Client: The target is tubulin-specific chaperone A from Galdieria: MVAPSRQLEIQNGVVKRTMKDISAYQKEYAQVKEKIQQATQDQPVKQWQKVLEETERMVADSYKRLSEAVETLQKLQTQMETLRGTKEWEQSETLLQDAKQVLLQNAFQV

The starting antibody Fv, numbered sequentially along each chain, is: VH: EVKLVESGGGLVKPGGSLKLSCTASGIDYNALLMSWVRQIPEKRLEWVASIVTPSIIGYPDSVKGRFTISRDNVRNILYLQMSSLRSEDTALYYCARGRSFQYWGQGTLVTVSS VL: DIVMTQAAFSNPVTLGTSASISCRSTKSFTHSNADTYLYWYLQKPGQSPQLLIYQGSIRASGVPDRFSSSGSGTDFTLRISRVEAEDVGVYYCAQSLQNPYTFGGGTKLEIK

Here is the predicted structure of the unmutated complex.
Amino acid sequence: MVAPSRQLEIQNGVVKRTMKDISAYQKEYAQVKEKIQQATQDQPVKQWQKVLEETERMVADSYKRLSEAVETLQKLQTQMETLRGTKEWEQSETLLQDAKQVLLQNAFQV
Amino acid sequence: EVKLVESGGGLVKPGGSLKLSCTASGIDYNALLMSWVRQIPEKRLEWVASIVTPSIIGYPDSVKGRFTISRDNVRNILYLQMSSLRSEDTALYYCARGRSFQYWGQGTLVTVSS
Amino acid sequence: DIVMTQAAFSNPVTLGTSASISCRSTKSFTHSNADTYLYWYLQKPGQSPQLLIYQGSIRASGVPDRFSSSGSGTDFTLRISRVEAEDVGVYYCAQSLQNPYTFGGGTKLEIK
Repeated sequence: MVAPSRQLEIQNGVVKRTMKDISAYQKEYAQVKEKIQQATQDQPVKQWQKVLEETERMVADSYKRLSEAVETLQKLQTQMETLRGTKEWEQSETLLQDAKQVLLQNAFQV
Repeated sequence: EVKLVESGGGLVKPGGSLKLSCTASGIDYNALLMSWVRQIPEKRLEWVASIVTPSIIGYPDSVKGRFTISRDNVRNILYLQMSSLRSEDTALYYCARGRSFQYWGQGTLVTVSS
Repeated sequence: DIVMTQAAFSNPVTLGTSASISCRSTKSFTHSNADTYLYWYLQKPGQSPQLLIYQGSIRASGVPDRFSSSGSGTDFTLRISRVEAEDVGVYYCAQSLQNPYTFGGGTKLEIK
């Protein structure tokens, strides 16, 4: 059994890490896109195009995981109202607002 | 192939209500983000609502508090409940799916007039 | 709100030549990945909009390579090389950089 404050702390971490993953994949996508745009004849453009497609799928998958993580965090928050005002609770409020913004941005096909 | 069909449009007086529906058919398409976009005749497109989950919903200020987006993932239906309708809500209402709005229906016309 | 501005008409073009359609935003897309939130749509006569370009420069599935997009900051351009009759319609730019998502007023492409 994990204490309520520890459960909240763990789930906060899941949301935060998933948002970092989305940001990292988006950055990789942009870097590979730039390589393709600047490529010379002797560079492996087809291989980079495949990486671009795979990275786009990883972003899409990460949006789905973030949506699930947000739902879990909201359920925990509802069950743990007595933690309102604690550091873990206030962090979860901030993460939920940030994650909602990320999930509503219209950046990739999914 | 994915096909989106909107329904529920019609003529309504100011202050009235309508509920629009959008059904999807074709492949087993499970879009994470679903949206409504409207087009005022011969004018610009305007985003109206987006939903990811019942707790992750976005609206512009122009419709916030009057419109409610919802989805039924079992029946694959997207809804828009409109209330307190105004003449400026007159538009062709499109259902759109995907984060880039890659799939659109043909639209359902809502006319708000005395 | 971010306002996206387009001229209502492009210069009429001869089939097989190039066309350019401009879009300007009231907010700069200058930070890393900011142009990721720029889109182009085509609405052919009597049809719904269709996605042409997402993430500033990536062609949607089935869009020919004669369509391309470039630009940064506040200024963006859609280029259509070798214009065909099927390219007739209204072209919209759009942004999802911040809520609310907004569309340009559309630019009508006409053939001479």

Consultant: Every structure and change in binding here is a computational prediction, not an observation.

Client: The first mutant combines heavy-chain Leu32 to Phe and Ile57 to Val. Leu32 rests against the target's Tyr63 and Lys64, while Ile57 grazes its Leu104. Would binding be weaker or stronger?

Consultant: Probably neither; the predictions are roughly equal, so the starting design remains the parent sequence. Phe32 lies against the target's Val110 instead, and Val57 skims Lys100 and Leu104. One hydrophobic contact may simply substitute for another.

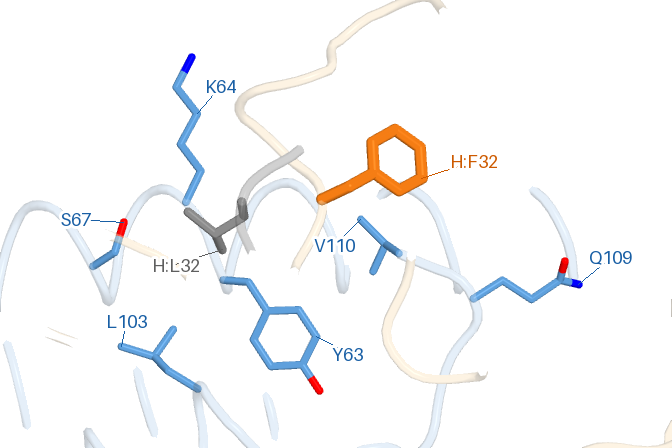
Heavy-chain Leu32 to Phe near the target's Tyr63, Lys64 and Val110, with the old side chain gray, the new one orange and target residues blue. In every panel, a dashed line is a polar contact in that particular model; the text goes by what most predictions agree on, which may be fewer bonds.

Client: Take heavy-chain Asn30 to Ser and Ile57 to Trp, where the originals brush the target's Lys64 and Leu104, respectively. True or false: this mutant no longer binds as well as the parent sequence.

Consultant: True, it is predicted to bind less well, and is dropped. Ser30 has no lasting contact, and Trp57, for all its bulk, only grazes Leu104. Such marginal contacts don't explain the decline.

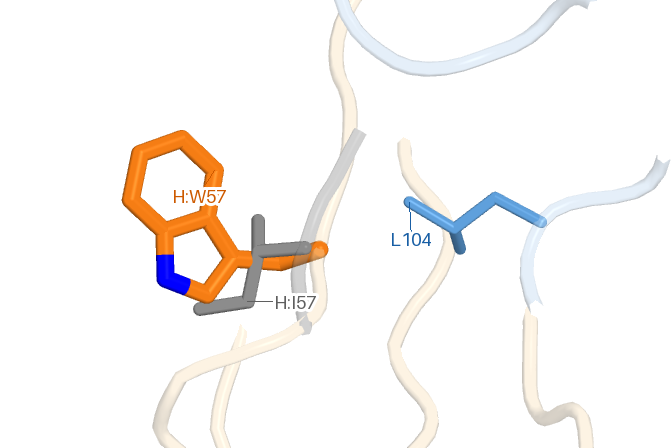
Heavy-chain Ile57 to Trp, with the target's Leu104.

Client: Consider heavy-chain Phe101 to Tyr with light-chain Gln55 to Val. Phe101 has no stable target contact; Gln55 lies against the target's Phe108. How does binding compare?

Consultant: It is predicted to be tighter, and this becomes the parent sequence. Tyr101 still lacks a stable contact, while Val55 keeps Phe108, plausibly a better partner for a nonpolar side chain. Heavy-chain Arg99 also leaves the target's Tyr63 and Asn106 and forms a salt bridge with Glu56. Neither replacement can be credited alone.

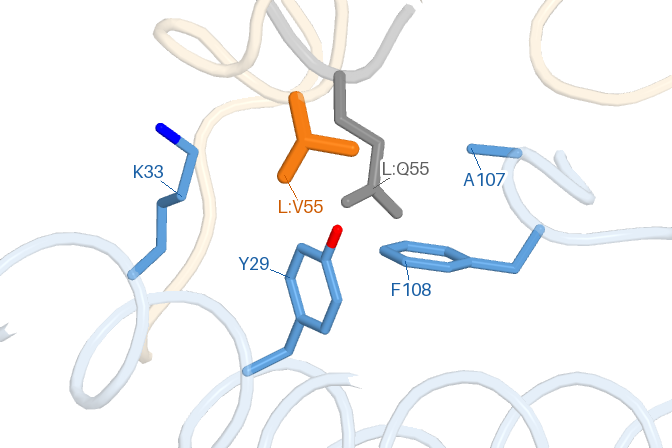
Light-chain Gln55 to Val, with the target's Tyr29, Lys33, Ala107 and Phe108.

Client: Heavy-chain Ser55 hydrogen-bonds to the target's Gln74, and the backbone of light-chain Leu97 to its Gln105. Would Ser55 to Gly with Leu97 to Ile weaken or strengthen binding?

Consultant: Probably neither, by prediction, so the parent sequence stays. Gly55 bonds through its backbone to the target's Gln74 and Lys100, and Ile97 likewise to Gln101 and Gln105. Backbone bonds need no particular side chain, which may explain the tolerance.

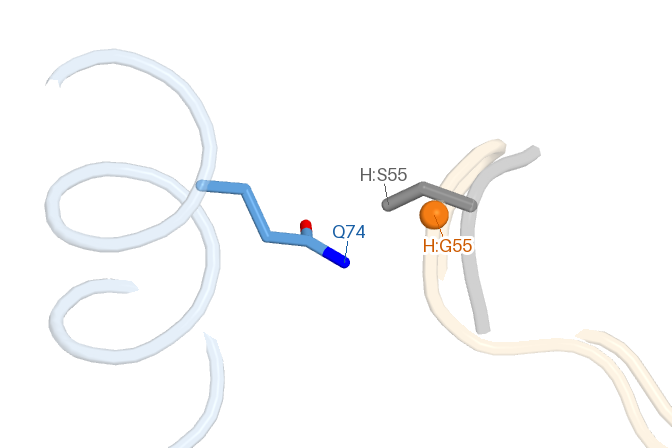
Heavy-chain Ser55 to Gly, with the target's Gln74.

Client: Light-chain Asp35, in CDR-L1, just brushes the target's Gln26. True or false: Asp35 to Asn makes binding worse.

Consultant: False; predicted binding is better, and the replacement joins the parent sequence. Asn35 has no persistent target contact, though heavy-chain Leu32 now meets the target's Gln109. Shedding a negative charge at the interface's edge may help, but the local contacts offer no clear explanation.

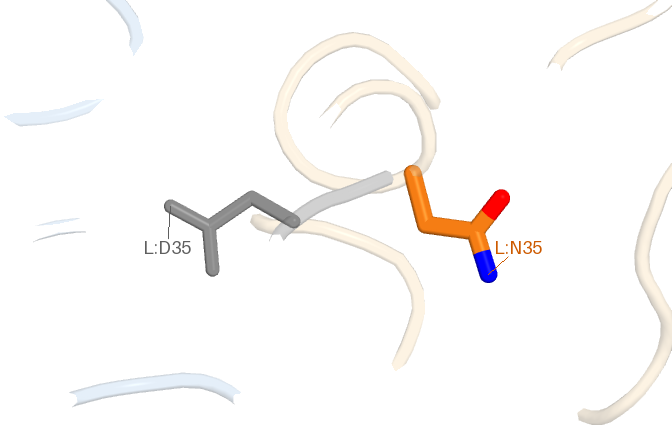
Light-chain Asp35 to Asn, with the old binder overlaid on the new pose and no target residue near enough to draw.

Client: Heavy-chain Tyr29 sits against the target's Val110, and light-chain Tyr54, a framework residue, hydrogen-bonds to its Glu56. Describe binding with Tyr29 to Leu and Tyr54 to Asp.

Consultant: It is modelled as weaker, and the parent sequence is kept. Neither new residue holds on to the target, and heavy-chain Leu32 loses its hold on the target's Tyr63 and Val110. Aspartate is short and could be repelled by Glu56, although either lost tyrosine might matter.

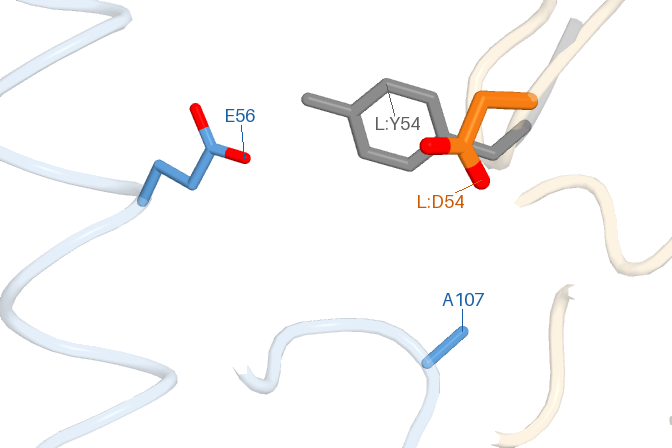
Light-chain Tyr54 to Asp, with the target's Glu56 and Ala107.

Client: What about heavy-chain Leu32 to Tyr and Leu33 to Arg? Leu32 touches the target's Tyr63 and Gln109 and bonds backbone to backbone with Val110; Leu33 touches its Leu104. Weaker or stronger?

Consultant: Much weaker, the predictions say, so both leucines stay. Tyr32 touches only Val110, while Arg33 hydrogen-bonds to Asn106 and the Leu104 backbone. Heavy-chain Arg99 loses its salt bridge. Since the mutant with Phe32 tolerates a ring there, I suspect the long, charged arginine in a hydrophobic spot, but it isn't tested alone.

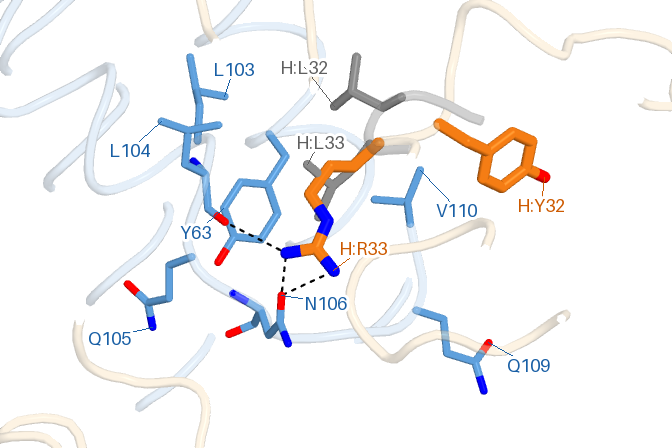
Heavy-chain Leu32 to Tyr and Leu33 to Arg, with target residues including Tyr63, Leu104, Asn106 and Val110.

Client: Return to light-chain Tyr54 and its hydrogen bond with the target's Glu56. True or false: Tyr54 to Trp leaves the binder binding less well.

Consultant: False; it is expected to bind about as well, and the parent sequence keeps tyrosine. Trp54 gives up the bond but lies against the target's Glu56 and Phe108. Its broad aromatic surface seems to compensate.

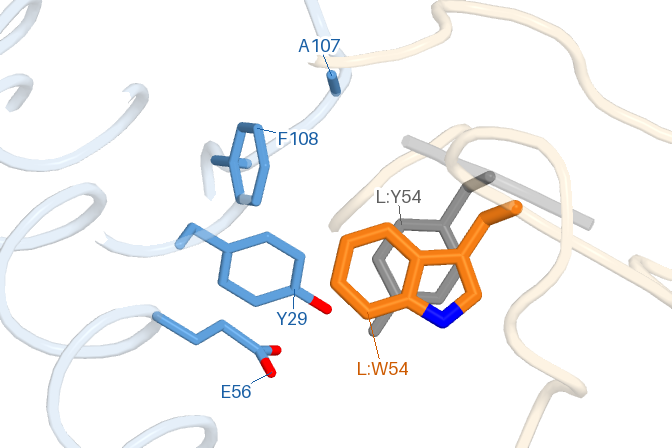
Light-chain Tyr54 to Trp, with the target's Tyr29, Glu56, Ala107 and Phe108.

Client: Now heavy-chain Ser55 to Thr with light-chain Tyr39 to Leu. Ser55 bonds to the target's Gln74 and, by its backbone, to Lys100; Tyr39 touches the target's Ala107. How does this compare?

Consultant: Computed binding is about the same, and neither replacement is adopted. Thr55 retains a hydroxyl and the Gln74 bond, while Leu39 loses contact. Light-chain Asn35 picks up the target's Gln26 and Ala30, perhaps offsetting that loss.

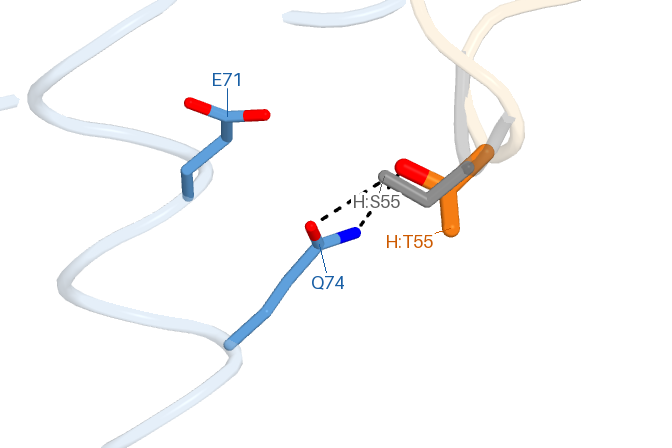
Heavy-chain Ser55 to Thr, with the target's Glu71 and Gln74.

Client: In CDR-L3, light-chain Ser96 bonds to the backbone of the target's Gln105. Light-chain Tyr101 leans on its Leu104 and bonds to that backbone. Would Ser96 to Asp with Tyr101 to Gln bind more weakly or more strongly?

Consultant: Probably neither; the predictions are close, and the parent sequence stands. Asp96 only skims the target's Gln105 and Ala107, and Gln101 has no steady partner. Heavy-chain Arg99 loses its salt bridge but takes over bonding to the Leu104 backbone, so rearrangement may cushion the losses.

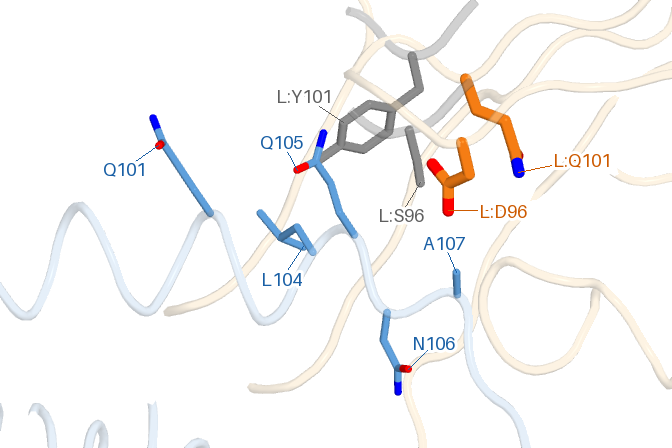
Light-chain Ser96 to Asp and Tyr101 to Gln, with the target's Leu104, Gln105 and Ala107.

Client: In CDR-H2, heavy-chain Thr53 touches and hydrogen-bonds to the target's Glu71, while Ser55 bonds to its Gln74 and Lys100. True or false: Thr53 to Asp with Ser55 to Asn weakens binding.

Consultant: True, according to the predictions, so the pair is discarded. Asp53 merely grazes the target's Ser67, and Asn55 its Gln74 and Lys100. Replacing a hydroxyl with a negative charge beside Glu71 is a likely cost, though Asn55 may contribute.

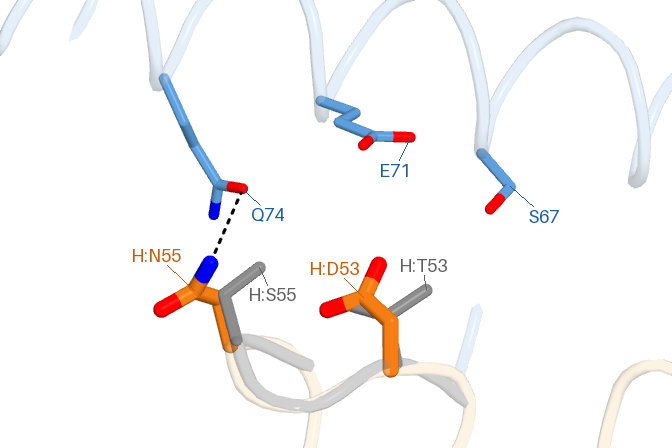
Heavy-chain Thr53 to Asp and Ser55 to Asn, with the target's Ser67, Glu71 and Gln74.

Client: Describe binding with heavy-chain Thr53 to Tyr and light-chain Tyr54 to Asn. The originals hydrogen-bond to the target's Glu71 and Glu56, respectively.

Consultant: It is predicted to be weaker than for the parent sequence, which we keep. Tyr53 makes a backbone bond to the target's Ser67, and Asn54 touches its Phe108, leaving neither bonded to its glutamate. Tyrosine may be too long for the first site and asparagine too short for the second; their effects can't be separated.

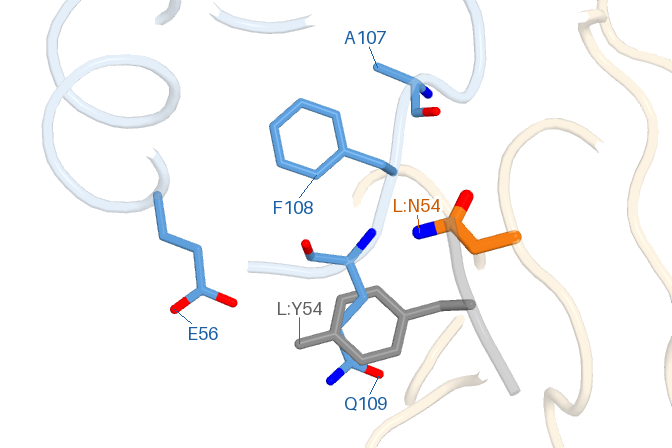
Light-chain Tyr54 to Asn, with the target's Glu56, Ala107, Phe108 and Gln109.

Client: Light-chain Ser96 bonds to the target's Gln105 backbone. Would Ser96 to Arg alone be weaker or stronger?

Consultant: Weaker, most likely, in the predictions, so serine stays. Arg96 bonds to the target's Leu104 backbone instead, and heavy-chain Arg99 loses its bonds to Glu56 and Gln109. The mutant with Asp96 also loses the Gln105 bond and the salt bridge without a predicted penalty, so arginine's length or positive charge is the likelier problem.

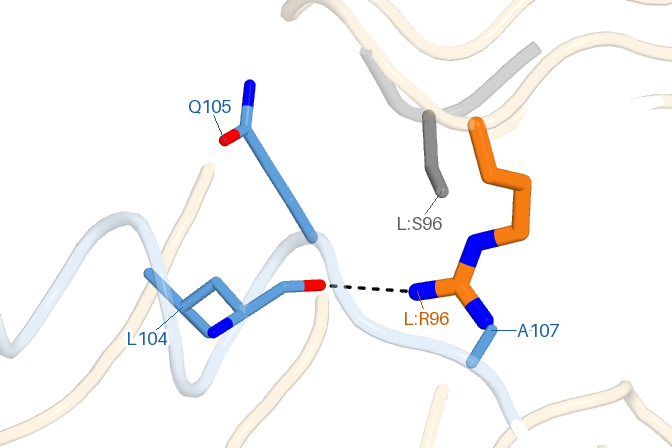
Light-chain Ser96 to Arg, with the target's Leu104, Gln105 and Ala107.

Client: Heavy-chain Ile56 nestles among the target's Val70, Lys100, Leu103 and Leu104; light-chain Asn35 has no stable contact. True or false: Ile56 to Val with Asn35 to Ile reduces binding.

Consultant: False; modelled binding improves, making this the parent sequence. Val56 keeps all those partners but Val70, and Ile35 settles against the target's Gln26 and Phe108. Light-chain Ser57 also gains a bond to the target's Gln37. Extra nonpolar cover for Phe108 is a plausible reason, although the replacements aren't tested separately.

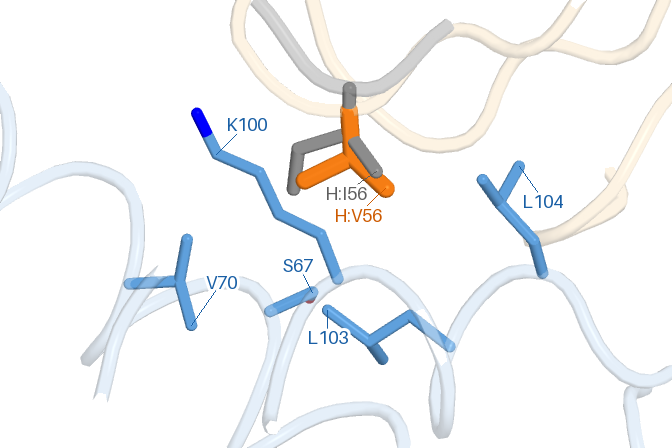
Heavy-chain Ile56 to Val, with the target's Val70, Lys100, Leu103 and Leu104.

Client: Light-chain Tyr37 lies against the target's Gln105 and Ala107. How does Tyr37 to Ser compare with the parent sequence?

Consultant: Its predicted binding is far weaker, so tyrosine stays. Ser37 makes no lasting contact, and bonds from light-chain Asn33 to the target's Gln26 and from light-chain Leu97 to its Gln105 disappear too. The ring probably supports this target loop and steadies neighboring contacts.

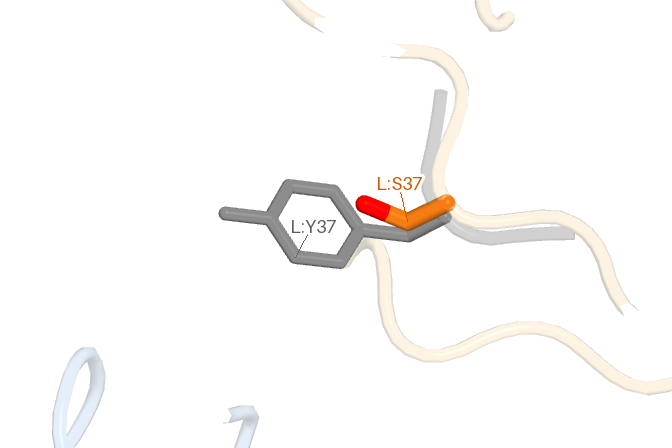
Light-chain Tyr37 to Ser, with the old binder superimposed on the new pose and no target residue close enough to show.

Client: Heavy-chain Tyr101 now touches the target's Asn106, and light-chain Ser57 hydrogen-bonds to its Lys33 and Gln37. Would Tyr101 to Arg with Ser57 to Tyr be weaker or stronger?

Consultant: Weaker is the prediction, and neither is carried forward. Arg101 just skims the target's Gln109, while Tyr57 rests on Lys33 without either bond. Serine's short hydroxyl probably fits those polar partners better, but losing the heavy-chain ring could matter too.

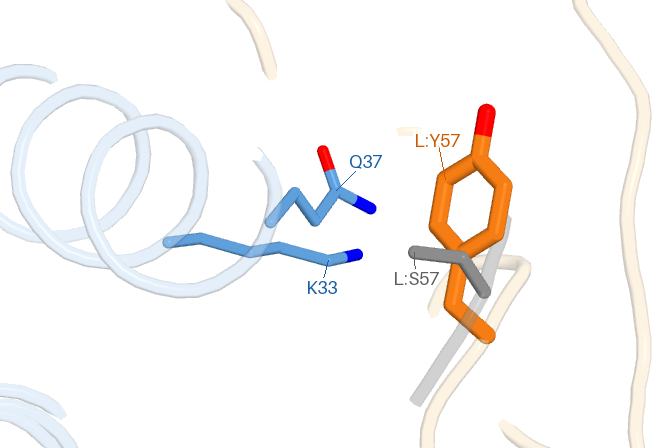
Light-chain Ser57 to Tyr, with the target's Lys33 and Gln37.

Client: Take light-chain Tyr37 to Val and Ser96 to Ala. Tyr37 contacts the target's Gln105 and Ala107, and Ser96 now only brushes its Gln105 and Asn106. True or false: binding suffers.

Consultant: True, it is expected to bind less well, and the parent sequence remains. Ala96 touches Gln105, but Val37 has no steady contact, and light-chain Tyr54 loses the target's Glu56. As with Ser37, the missing ring is the likely cause.

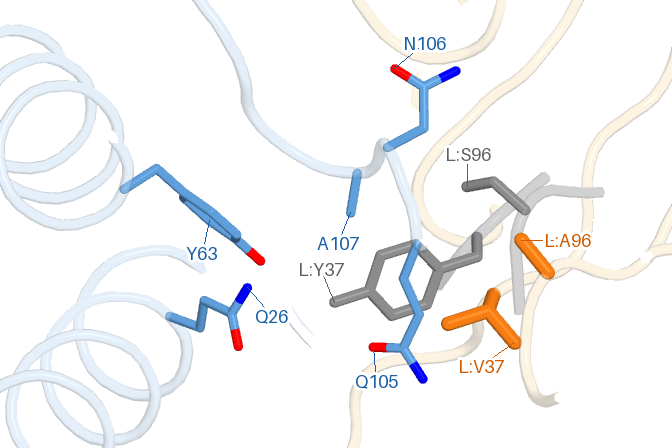
Light-chain Tyr37 to Val and Ser96 to Ala, with the target's Gln105, Asn106 and Ala107.

Client: Which design comes out best?

Consultant: The one with heavy-chain Ile56 to Val and Phe101 to Tyr, plus light-chain Asp35 to Ile and Gln55 to Val. It is predicted to bind far better than the starting design, with a confidently modelled interface: VH: EVKLVESGGGLVKPGGSLKLSCTASGIDYNALLMSWVRQIPEKRLEWVASIVTPSVIGYPDSVKGRFTISRDNVRNILYLQMSSLRSEDTALYYCARGRSYQYWGQGTLVTVSS VL: DIVMTQAAFSNPVTLGTSASISCRSTKSFTHSNAITYLYWYLQKPGQSPQLLIYVGSIRASGVPDRFSSSGSGTDFTLRISRVEAEDVGVYYCAQSLQNPYTFGGGTKLEIK

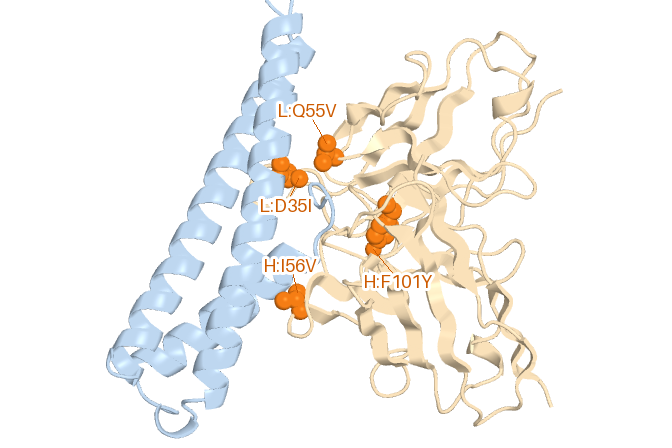
The final complex, with the target pale blue, the binder pale orange and side chains that differ from the start as orange spheres.

Client: What does this target want from a binder?

Consultant: The predictions favor nonpolar and aromatic cover for the target's stretch from Leu103 to Val110. Heavy-chain Leu33, Val52 and Val56 cover Leu103 and Leu104, heavy-chain Leu32 meets Tyr63 and Gln109, and light-chain Ile35 and Val55 meet Phe108. Light-chain Tyr37, against the target's Gln105 and Ala107, has the clearest case for being kept.

Around that core, they favor well-placed polar partners: heavy-chain Thr53 for the target's Glu71, light-chain Ser57 for its Lys33 and Gln37, and heavy-chain Arg99 with a large aromatic at light-chain 54 for its Glu56. Heavy-chain 55 appears to accept several small residues.

They disfavor shrinking light-chain Tyr37, arginine at light-chain 96 and aspartate at light-chain 35. With less certainty, because the evidence comes from paired replacements, they also argue against arginine at heavy-chain 33 and against acidic side chains facing the target's glutamates.